User: How does this 66-residue minibinder sit on its target, a NIPSNAP family protein from Pseudomonas?

Target: MITCHVKYVIDPYQVAAFERYSRQWIGIVTRLGGYHHGYFLPAEGANNIAYCMFSFASLADYERYRQQSAQDAECVGLVEEATELKFIVSYERSFLRPVLE

Starting design: NAFNSAMSPEQQEFAAMMVRILRARRERRRRRRAQGELSEEEEEEIEEEEKEDAMITLMLLDMLQQ

Modelled complex:
Amino acid sequence: MITCHVKYVIDPYQVAAFERYSRQWIGIVTRLGGYHHGYFLPAEGANNIAYCMFSFASLADYERYRQQSAQDAECVGLVEEATELKFIVSYERSFLRPVLE
Amino acid sequence: NAFNSAMSPEQQEFAAMMVRILRARRERRRRRRAQGELSEEEEEEIEEEEKEDAMITLMLLDMLQQ
Repeated sequence: MITCHVKYVIDPYQVAAFERYSRQWIGIVTRLGGYHHGYFLPAEGANNIAYCMFSFASLADYERYRQQSAQDAECVGLVEEATELKFIVSYERSFLRPVLE
Repeated sequence: NAFNSAMSPEQQEFAAMMVRILRARRERRRRRRAQGELSEEEEEEIEEEEKEDAMITLMLLDMLQQ
């Protein structure tokens, strides 16, 4: 199993747009064979930091997800929206080996 | 491990241009289909363009770390 962890720096004036984006991505990852652990948006403290984590059984499953998402109409719309609105300022992505037991 | 990553002004402009291209191509395909039945050659050309657009979308997804 492999876990993708992303720390986002987001536009604090567009948190609502990032939240809508996040809700749709949870559904997309799930239906494309992933295990989404959720998005975590600013509540107290910094107003512009968010996190997400999702997992796949293997890197092969992750790569299949990427290829499928590139042809998915919902994903295409989300990518275009995020590109236009620029609510994601920067990111830091890590691929992690989970320890669950 | 992973480093903080932000799109440069050049990358942002490139991404915006790619979105415009994707939308124009999608609208052109929609209009062509609305005009009537496609020839086999037209169907093949549209399929090839859709494959190219999927590659562009994958590149944009990588820029968003999704």

Model: All the structures and binding outcomes here are computed, not measured. A short binder strand pairs with a target strand, through a backbone hydrogen bond from Ser5 to target Tyr91. The binder's first helix lays Val19 against a target helix, where binder Arg23 forms salt bridges with Glu80 and Glu84, and binder Arg26 with Glu80.

On the binder's second helix, Leu60, Leu61 and Leu64 gather around target Val79, and Asp62 pairs with target Arg66. At the binder's tail, Gln65 hydrogen-bonds to target Tyr91 and Arg93, and Gln66 to target Tyr8 and Tyr39. This design is the first template, meaning the best so far, on which each candidate is built.

User: What happens with Ala2→Val and Arg26→Ile in the binder?

Model: This candidate scores far below the template. Ala2, in the opening loop, only grazes target Glu92, whereas Arg26 has a salt bridge to target Glu80 that isoleucine cannot make. That loss is a plausible cause, but the changes come together and the candidate cannot be placed reliably on the target.

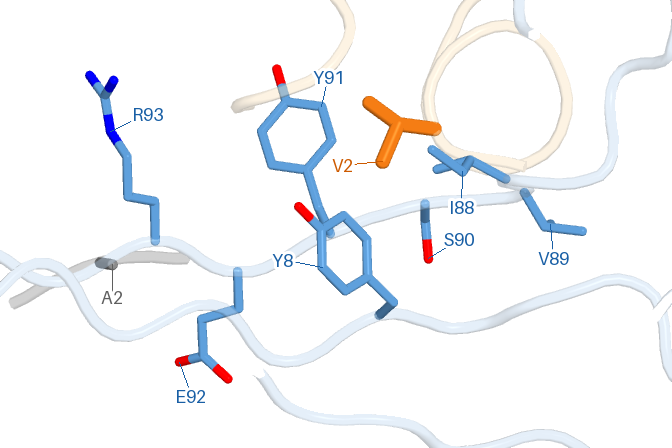
Ala2→Val, overlaid on the template's pose near target Tyr91, Glu92 and Arg93, with the old side chain gray, the new one orange and target residues blue. Here and below, any dashes link polar atoms that lie close in one sampled model; a bond that most other predictions lack is treated as absent in the text.

User: What about Asn4→Ser, Ala15→Gly and Gln65→Gly?

Model: The modelled interface improves, and this becomes the template. On the strand, Ser4 rests against target Glu92, which asparagine only brushes. Position 15, in the first helix, stays at the fringe of target Thr83, and Gly65 gives up glutamine's hydrogen bonds.

Elsewhere, binder Phe3 gains a backbone hydrogen bond and Asp62 a salt bridge, both with target Arg93, while binder Leu64 reaches target Ile88. A small, flexible residue at 65 may let its neighbours settle, though no change is tested alone.

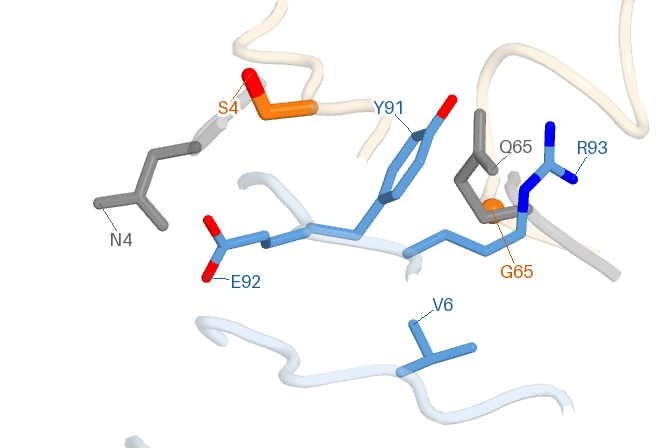
Gln65→Gly and Asn4→Ser with target Val6, Tyr91, Glu92 and Arg93.

User: How does Ala2→Pro fare?

Model: It ranks about level with the template, which is kept. Alanine lightly touches target Arg93 and Ser94, and with proline a backbone hydrogen bond to that arginine appears. The extra bond brings no evident benefit.

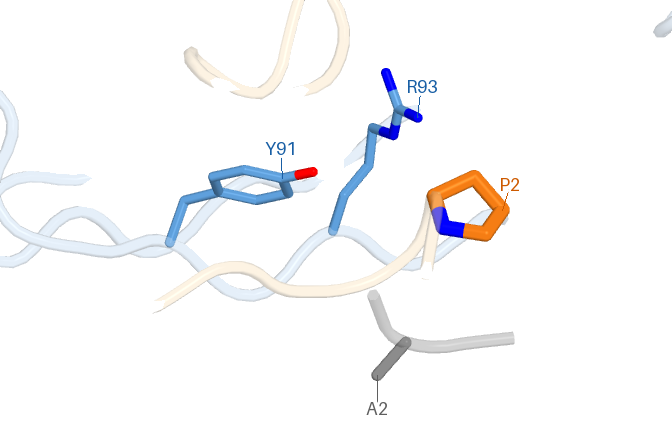
Ala2→Pro near target Tyr91 and Arg93, with the old binder overlaid on the new pose.

User: And Arg26→Asn with Gly65→Phe?

Model: Predicted binding is far weaker, and no dependable pose emerges. Asparagine is short and neutral, so it cannot replace the salt bridge to target Glu80. Phenylalanine adds a large ring where glycine just skims target Val6, Tyr8, Tyr91 and Arg93. Either change could be responsible.

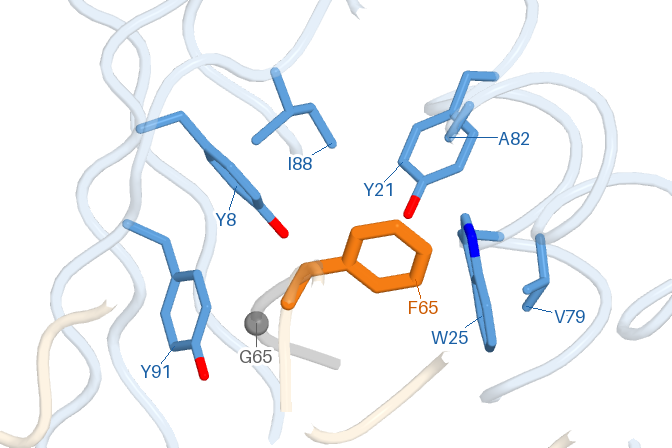
Gly65→Phe among target residues including Tyr8, Trp25, Ile88 and Tyr91.

User: What do Gln12→Lys and Leu61→Pro do?

Model: The candidate ranks far lower, and its placement is uncertain. In the template, first-helix Gln12 lies against target Lys86, so a lysine there may be repelled. Leu61 contacts target Trp25, Ala70 and Val79. Proline would offer less of that nonpolar surface and, lacking a backbone amide hydrogen, could also distort the second helix.

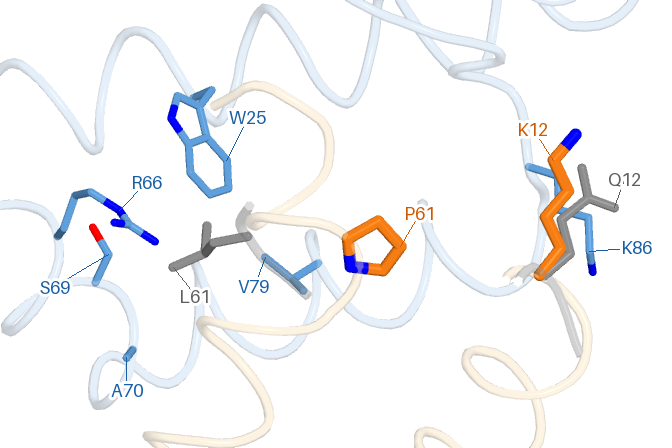
Leu61→Pro and Gln12→Lys, overlaid on the template's pose near target Trp25, Ala70, Val79 and Lys86.

User: How about Asn1→His, Gly15→Met and Gly65→Gln?

Model: The modelled interaction gets weaker. At the binder's tip, His1 loses faint contact with target Arg93 and Phe95. Met15 leans on target Thr83, and Gln65 again hydrogen-bonds to target Arg93. However, binder Asp62 loses its bridge to that arginine, and binder Leu64 leaves target Ile88. Both contacts arrive with Gly65 and depart with it, which suggests that glutamine makes its own contacts at its neighbours' expense.

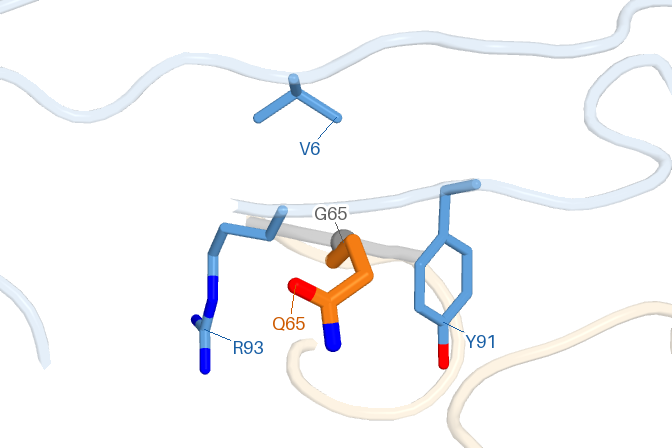
Gly65→Gln beside target Val6, Tyr91 and Arg93.

User: What comes of Ala2→Asn, Ser8→Thr and Gly15→Ala?

Model: Predicted binding is essentially unchanged, so the template stays. Asn2, like proline, makes a backbone hydrogen bond to target Arg93. Loop position 8 has no lasting target contact with either side chain, and Ala15 only grazes target Thr83, as glycine does. These peripheral sites seem to tolerate modest changes.

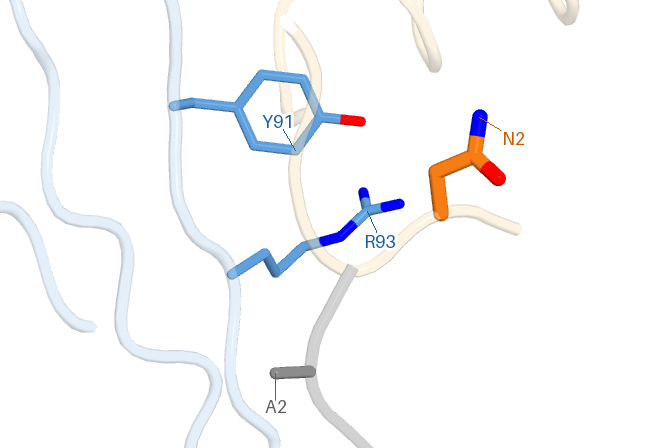
Ala2→Asn near target Tyr91 and Arg93, with the old binder overlaid on the new pose.

User: And Ser4→Thr with Leu60→Arg?

Model: This scores below the template. Thr4 keeps only a light touch on target Tyr91 and Glu92, where serine sits firmly against the glutamate. Arg60 still meets target Val79, but brings a charge to a nonpolar contact that probably suits leucine better. The two effects cannot be separated here.

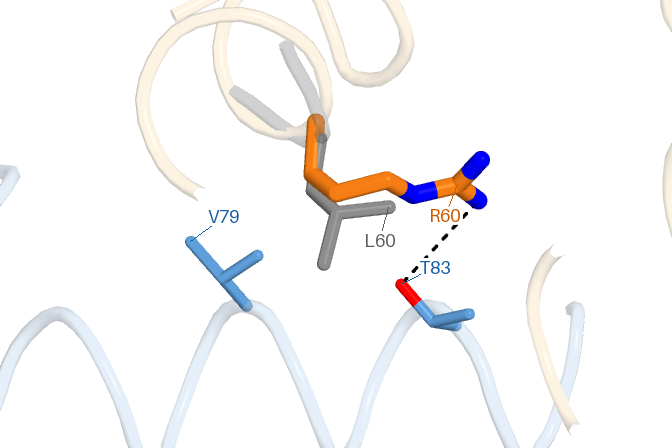
Leu60→Arg beside target Val79 and Thr83.

User: What does Thr57→Val do?

Model: Predicted binding is stronger, and Val57 joins the template. Threonine, on the second helix, contacts target Ala70; valine keeps that contact and adds target Val76. Swapping a hydroxyl for a methyl preserves the branched shape and likely matches this nonpolar patch better. The gain comes even though binder Leu58 loses contact with target Gln67, and binder Leu61 with target Ala70.

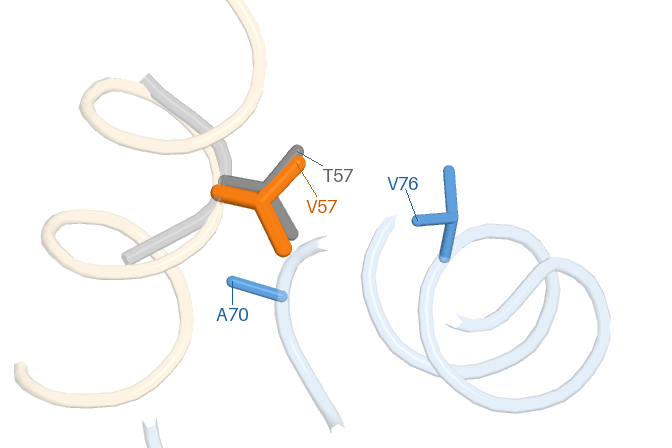
Thr57→Val with target Ala70 and Val76.

User: What about Gly65→Phe by itself?

Model: The modelled interface deteriorates. The ring lies against target Val6, Tyr8, Ile88 and Tyr91, far more contact than glycine makes. Yet binder Asp62 loses its bridge to target Arg93, binder Gln66 its hydrogen bond to target Tyr21, and binder Phe3 its contact with target Phe95. As with glutamine, bulk here appears to disturb the surroundings. The drop is milder than with Arg26→Asn included, hinting that losing the arginine has its own cost, although the templates differ.

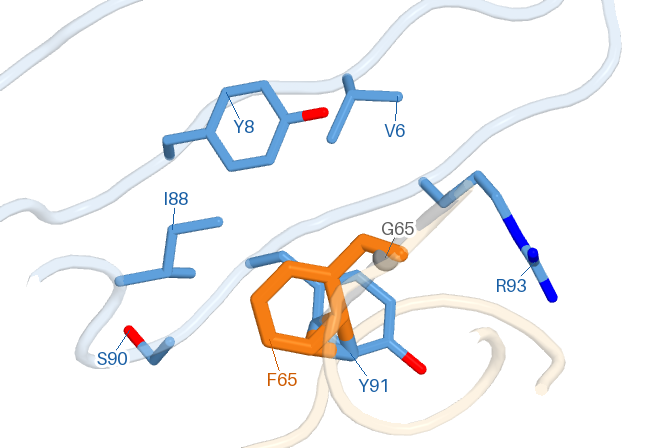
Gly65→Phe with target Val6, Tyr8, Ile88, Ser90, Tyr91 and Arg93.

User: How do Arg26→Phe and Leu60→Phe fare?

Model: Together they rank far lower. Phe26 trades the salt bridge with target Glu80 for contact with target Gln71, Asp72, Ala73 and Val76, while Phe60 stays on target Val79. Binder Arg20 gains a bridge to target Glu84, but binder Phe3 and Ser5 lose their backbone hydrogen bonds to the target strand. The rings may shift the binder enough to spoil that pairing.

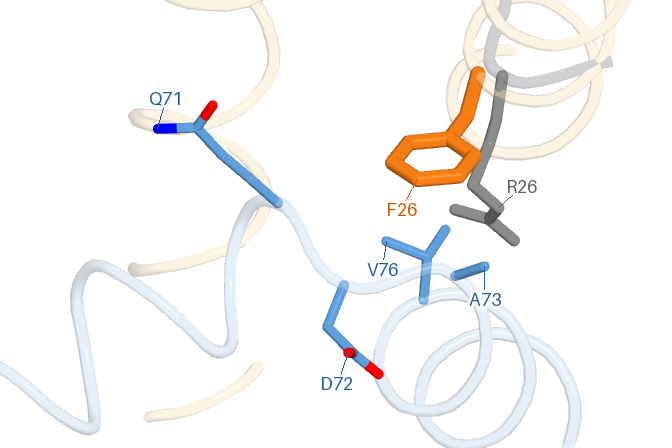
Arg26→Phe near target Gln71, Asp72, Ala73 and Val76, with the old binder overlaid on the new pose.

User: And Arg23→Lys, Arg26→His and Leu61→Phe?

Model: Predicted binding is weaker. Lys23 keeps the bridge to target Glu84 but not to Glu80, and His26 has no stable target contact, so target Glu80 loses both charged partners. Phe61 adds target Ser69 and Ala70 to leucine's contacts, while binder Met7 loses a backbone hydrogen bond to target Val89. The missing charge pairs are a likely contributor, though none of the changes is isolated.

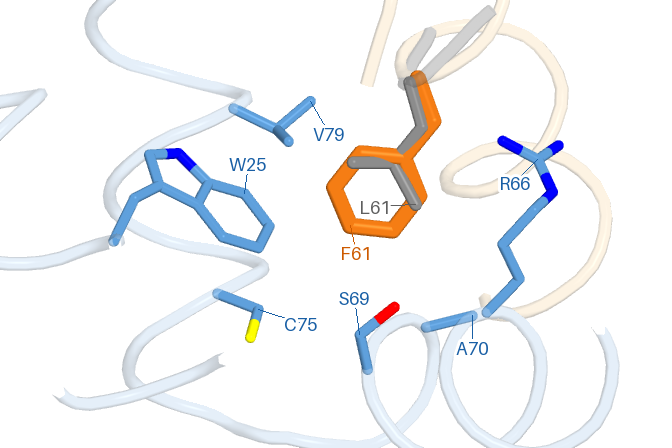
Leu61→Phe among target residues including Trp25, Ser69, Ala70 and Val79.

User: What happens with Ser5→Gly and Ala16→Leu?

Model: The candidate scores above the template and replaces it. Gly5 gives up serine's packing against target Tyr91 but keeps the backbone hydrogen bond, which needs no side chain. On the first helix, Ala16 hardly reaches target Thr83, whereas the longer leucine rests on target Glu84, perhaps along its nonpolar stem. That may supply the gain, but Gly5 could contribute too.

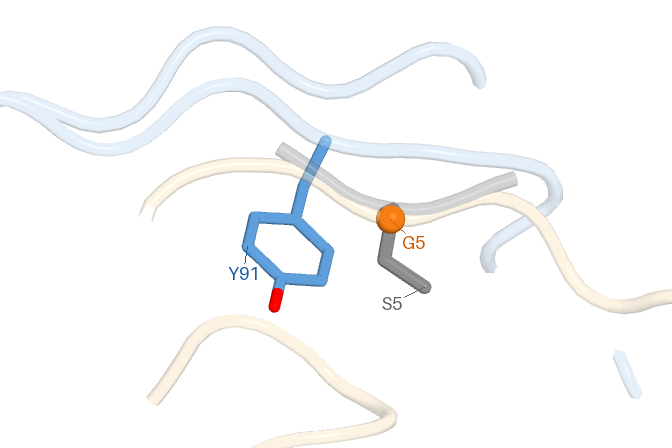
Ser5→Gly beside target Tyr91.

User: What about Gly15→Lys and Arg26→Glu?

Model: The modelled interaction gets much weaker. Lys15 makes fuller contact with target Thr83 than glycine does, but Glu26 puts a negative charge close to target Glu80. Turning a salt bridge into a repulsion is the most natural explanation, although the lysine may share the blame.

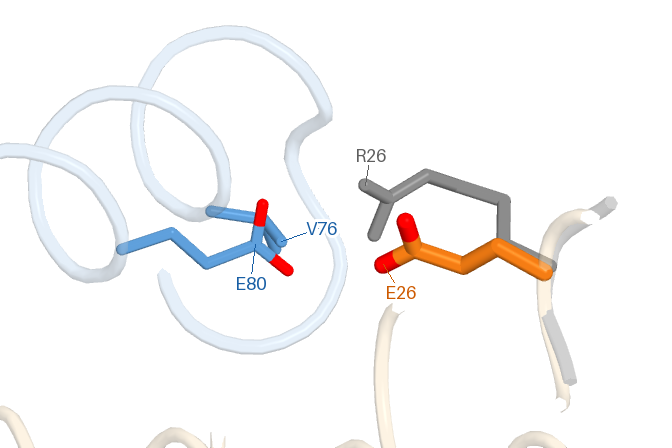
Arg26→Glu with target Val76 and Glu80.

User: How do Ser4→Leu, Val19→Tyr and Leu61→Trp turn out?

Model: They score far below the template, with no trustworthy pose from which to read contacts. Each enlarges a residue already against the target: Ser4 at target Glu92, Val19 at target Glu80, Thr83 and Glu84, and Leu61 at target Trp25 and Val79. Crowding is a reasonable guess.

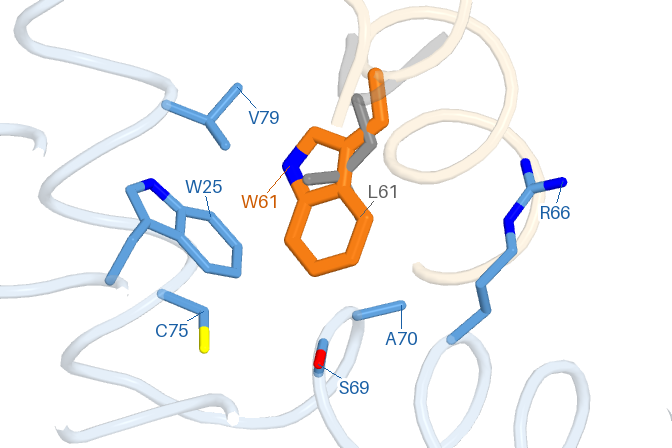
Leu61→Trp among target residues including Trp25, Ser69, Cys75 and Val79.

User: And Ala6→Thr with Leu61→Met?

Model: This ranks higher and becomes the template. On the strand, Thr6 settles against target Ser90, which alanine only skims. Met61 keeps target Val79 and exchanges target Trp25 for Ser69, and binder Gly65 gains a backbone hydrogen bond to target Tyr8. Flexible methionine may fit this site more easily than a rigid ring, but the credit belongs to the pair of changes.

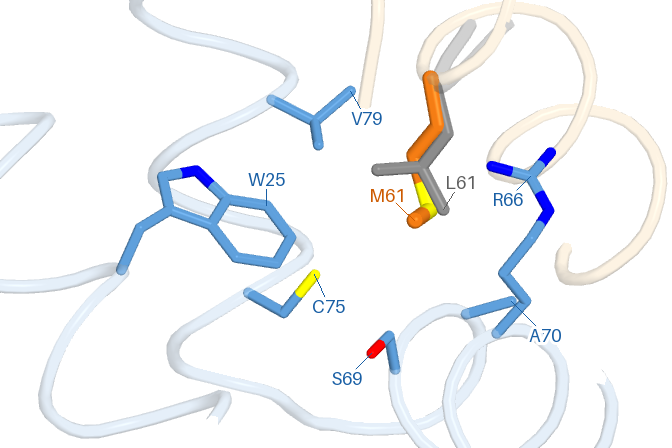
Leu61→Met among target residues including Trp25, Ser69 and Val79.

User: Which design is best overall?

Model: The current template, which ranks far higher than the start and has a confidently predicted interface. It carries Asn4→Ser, Ser5→Gly, Ala6→Thr, Ala15→Gly, Ala16→Leu, Thr57→Val, Leu61→Met and Gln65→Gly.

Final design: NAFSGTMSPEQQEFGLMMVRILRARRERRRRRRAQGELSEEEEEEIEEEEKEDAMIVLMLMDMLGQ

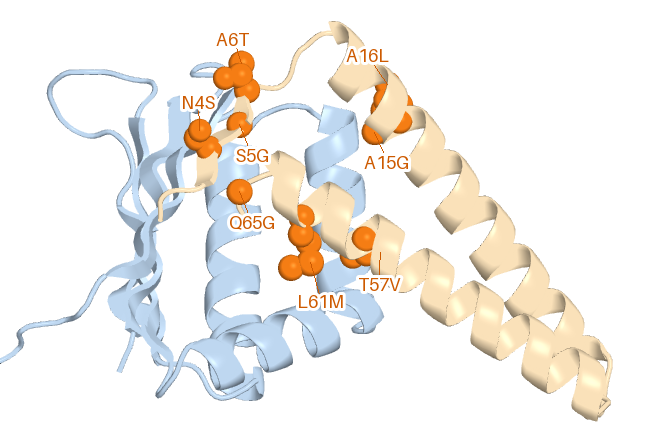
The whole final complex, with the target pale blue, the binder pale orange and side chains that differ from the start as orange spheres.

User: What does this target want from a binder?

Model: The predictions favor intact backbone pairing, with binder Phe3, Gly5 and Met7 bonded to target Arg93, Tyr91 and Val89, and small polar Ser4 and Thr6 between them. On the first helix, they favor arginines at 23 and 26 facing the acidic patch of target Glu80 and Glu84, supported by compact Val19 and by Leu16. Every candidate lacking Arg26 ranks lower, though each carries other changes too.

On the second helix, they favor nonpolar, non-aromatic side chains: Val57 against target Ala70 and Val76, and Leu60, Met61 and Leu64 around target Val79. At the tail they favor Gly65, which seems to leave room for binder Asp62 to bridge target Arg66 and Arg93, while binder Gln66 hydrogen-bonds to the target's tyrosines.

They argue against removing or reversing the charge at binder position 26 and against bulk at 65. Less certainly, they disfavor proline at 61, arginine at 60, and aromatic rings at 19, 60 or 61.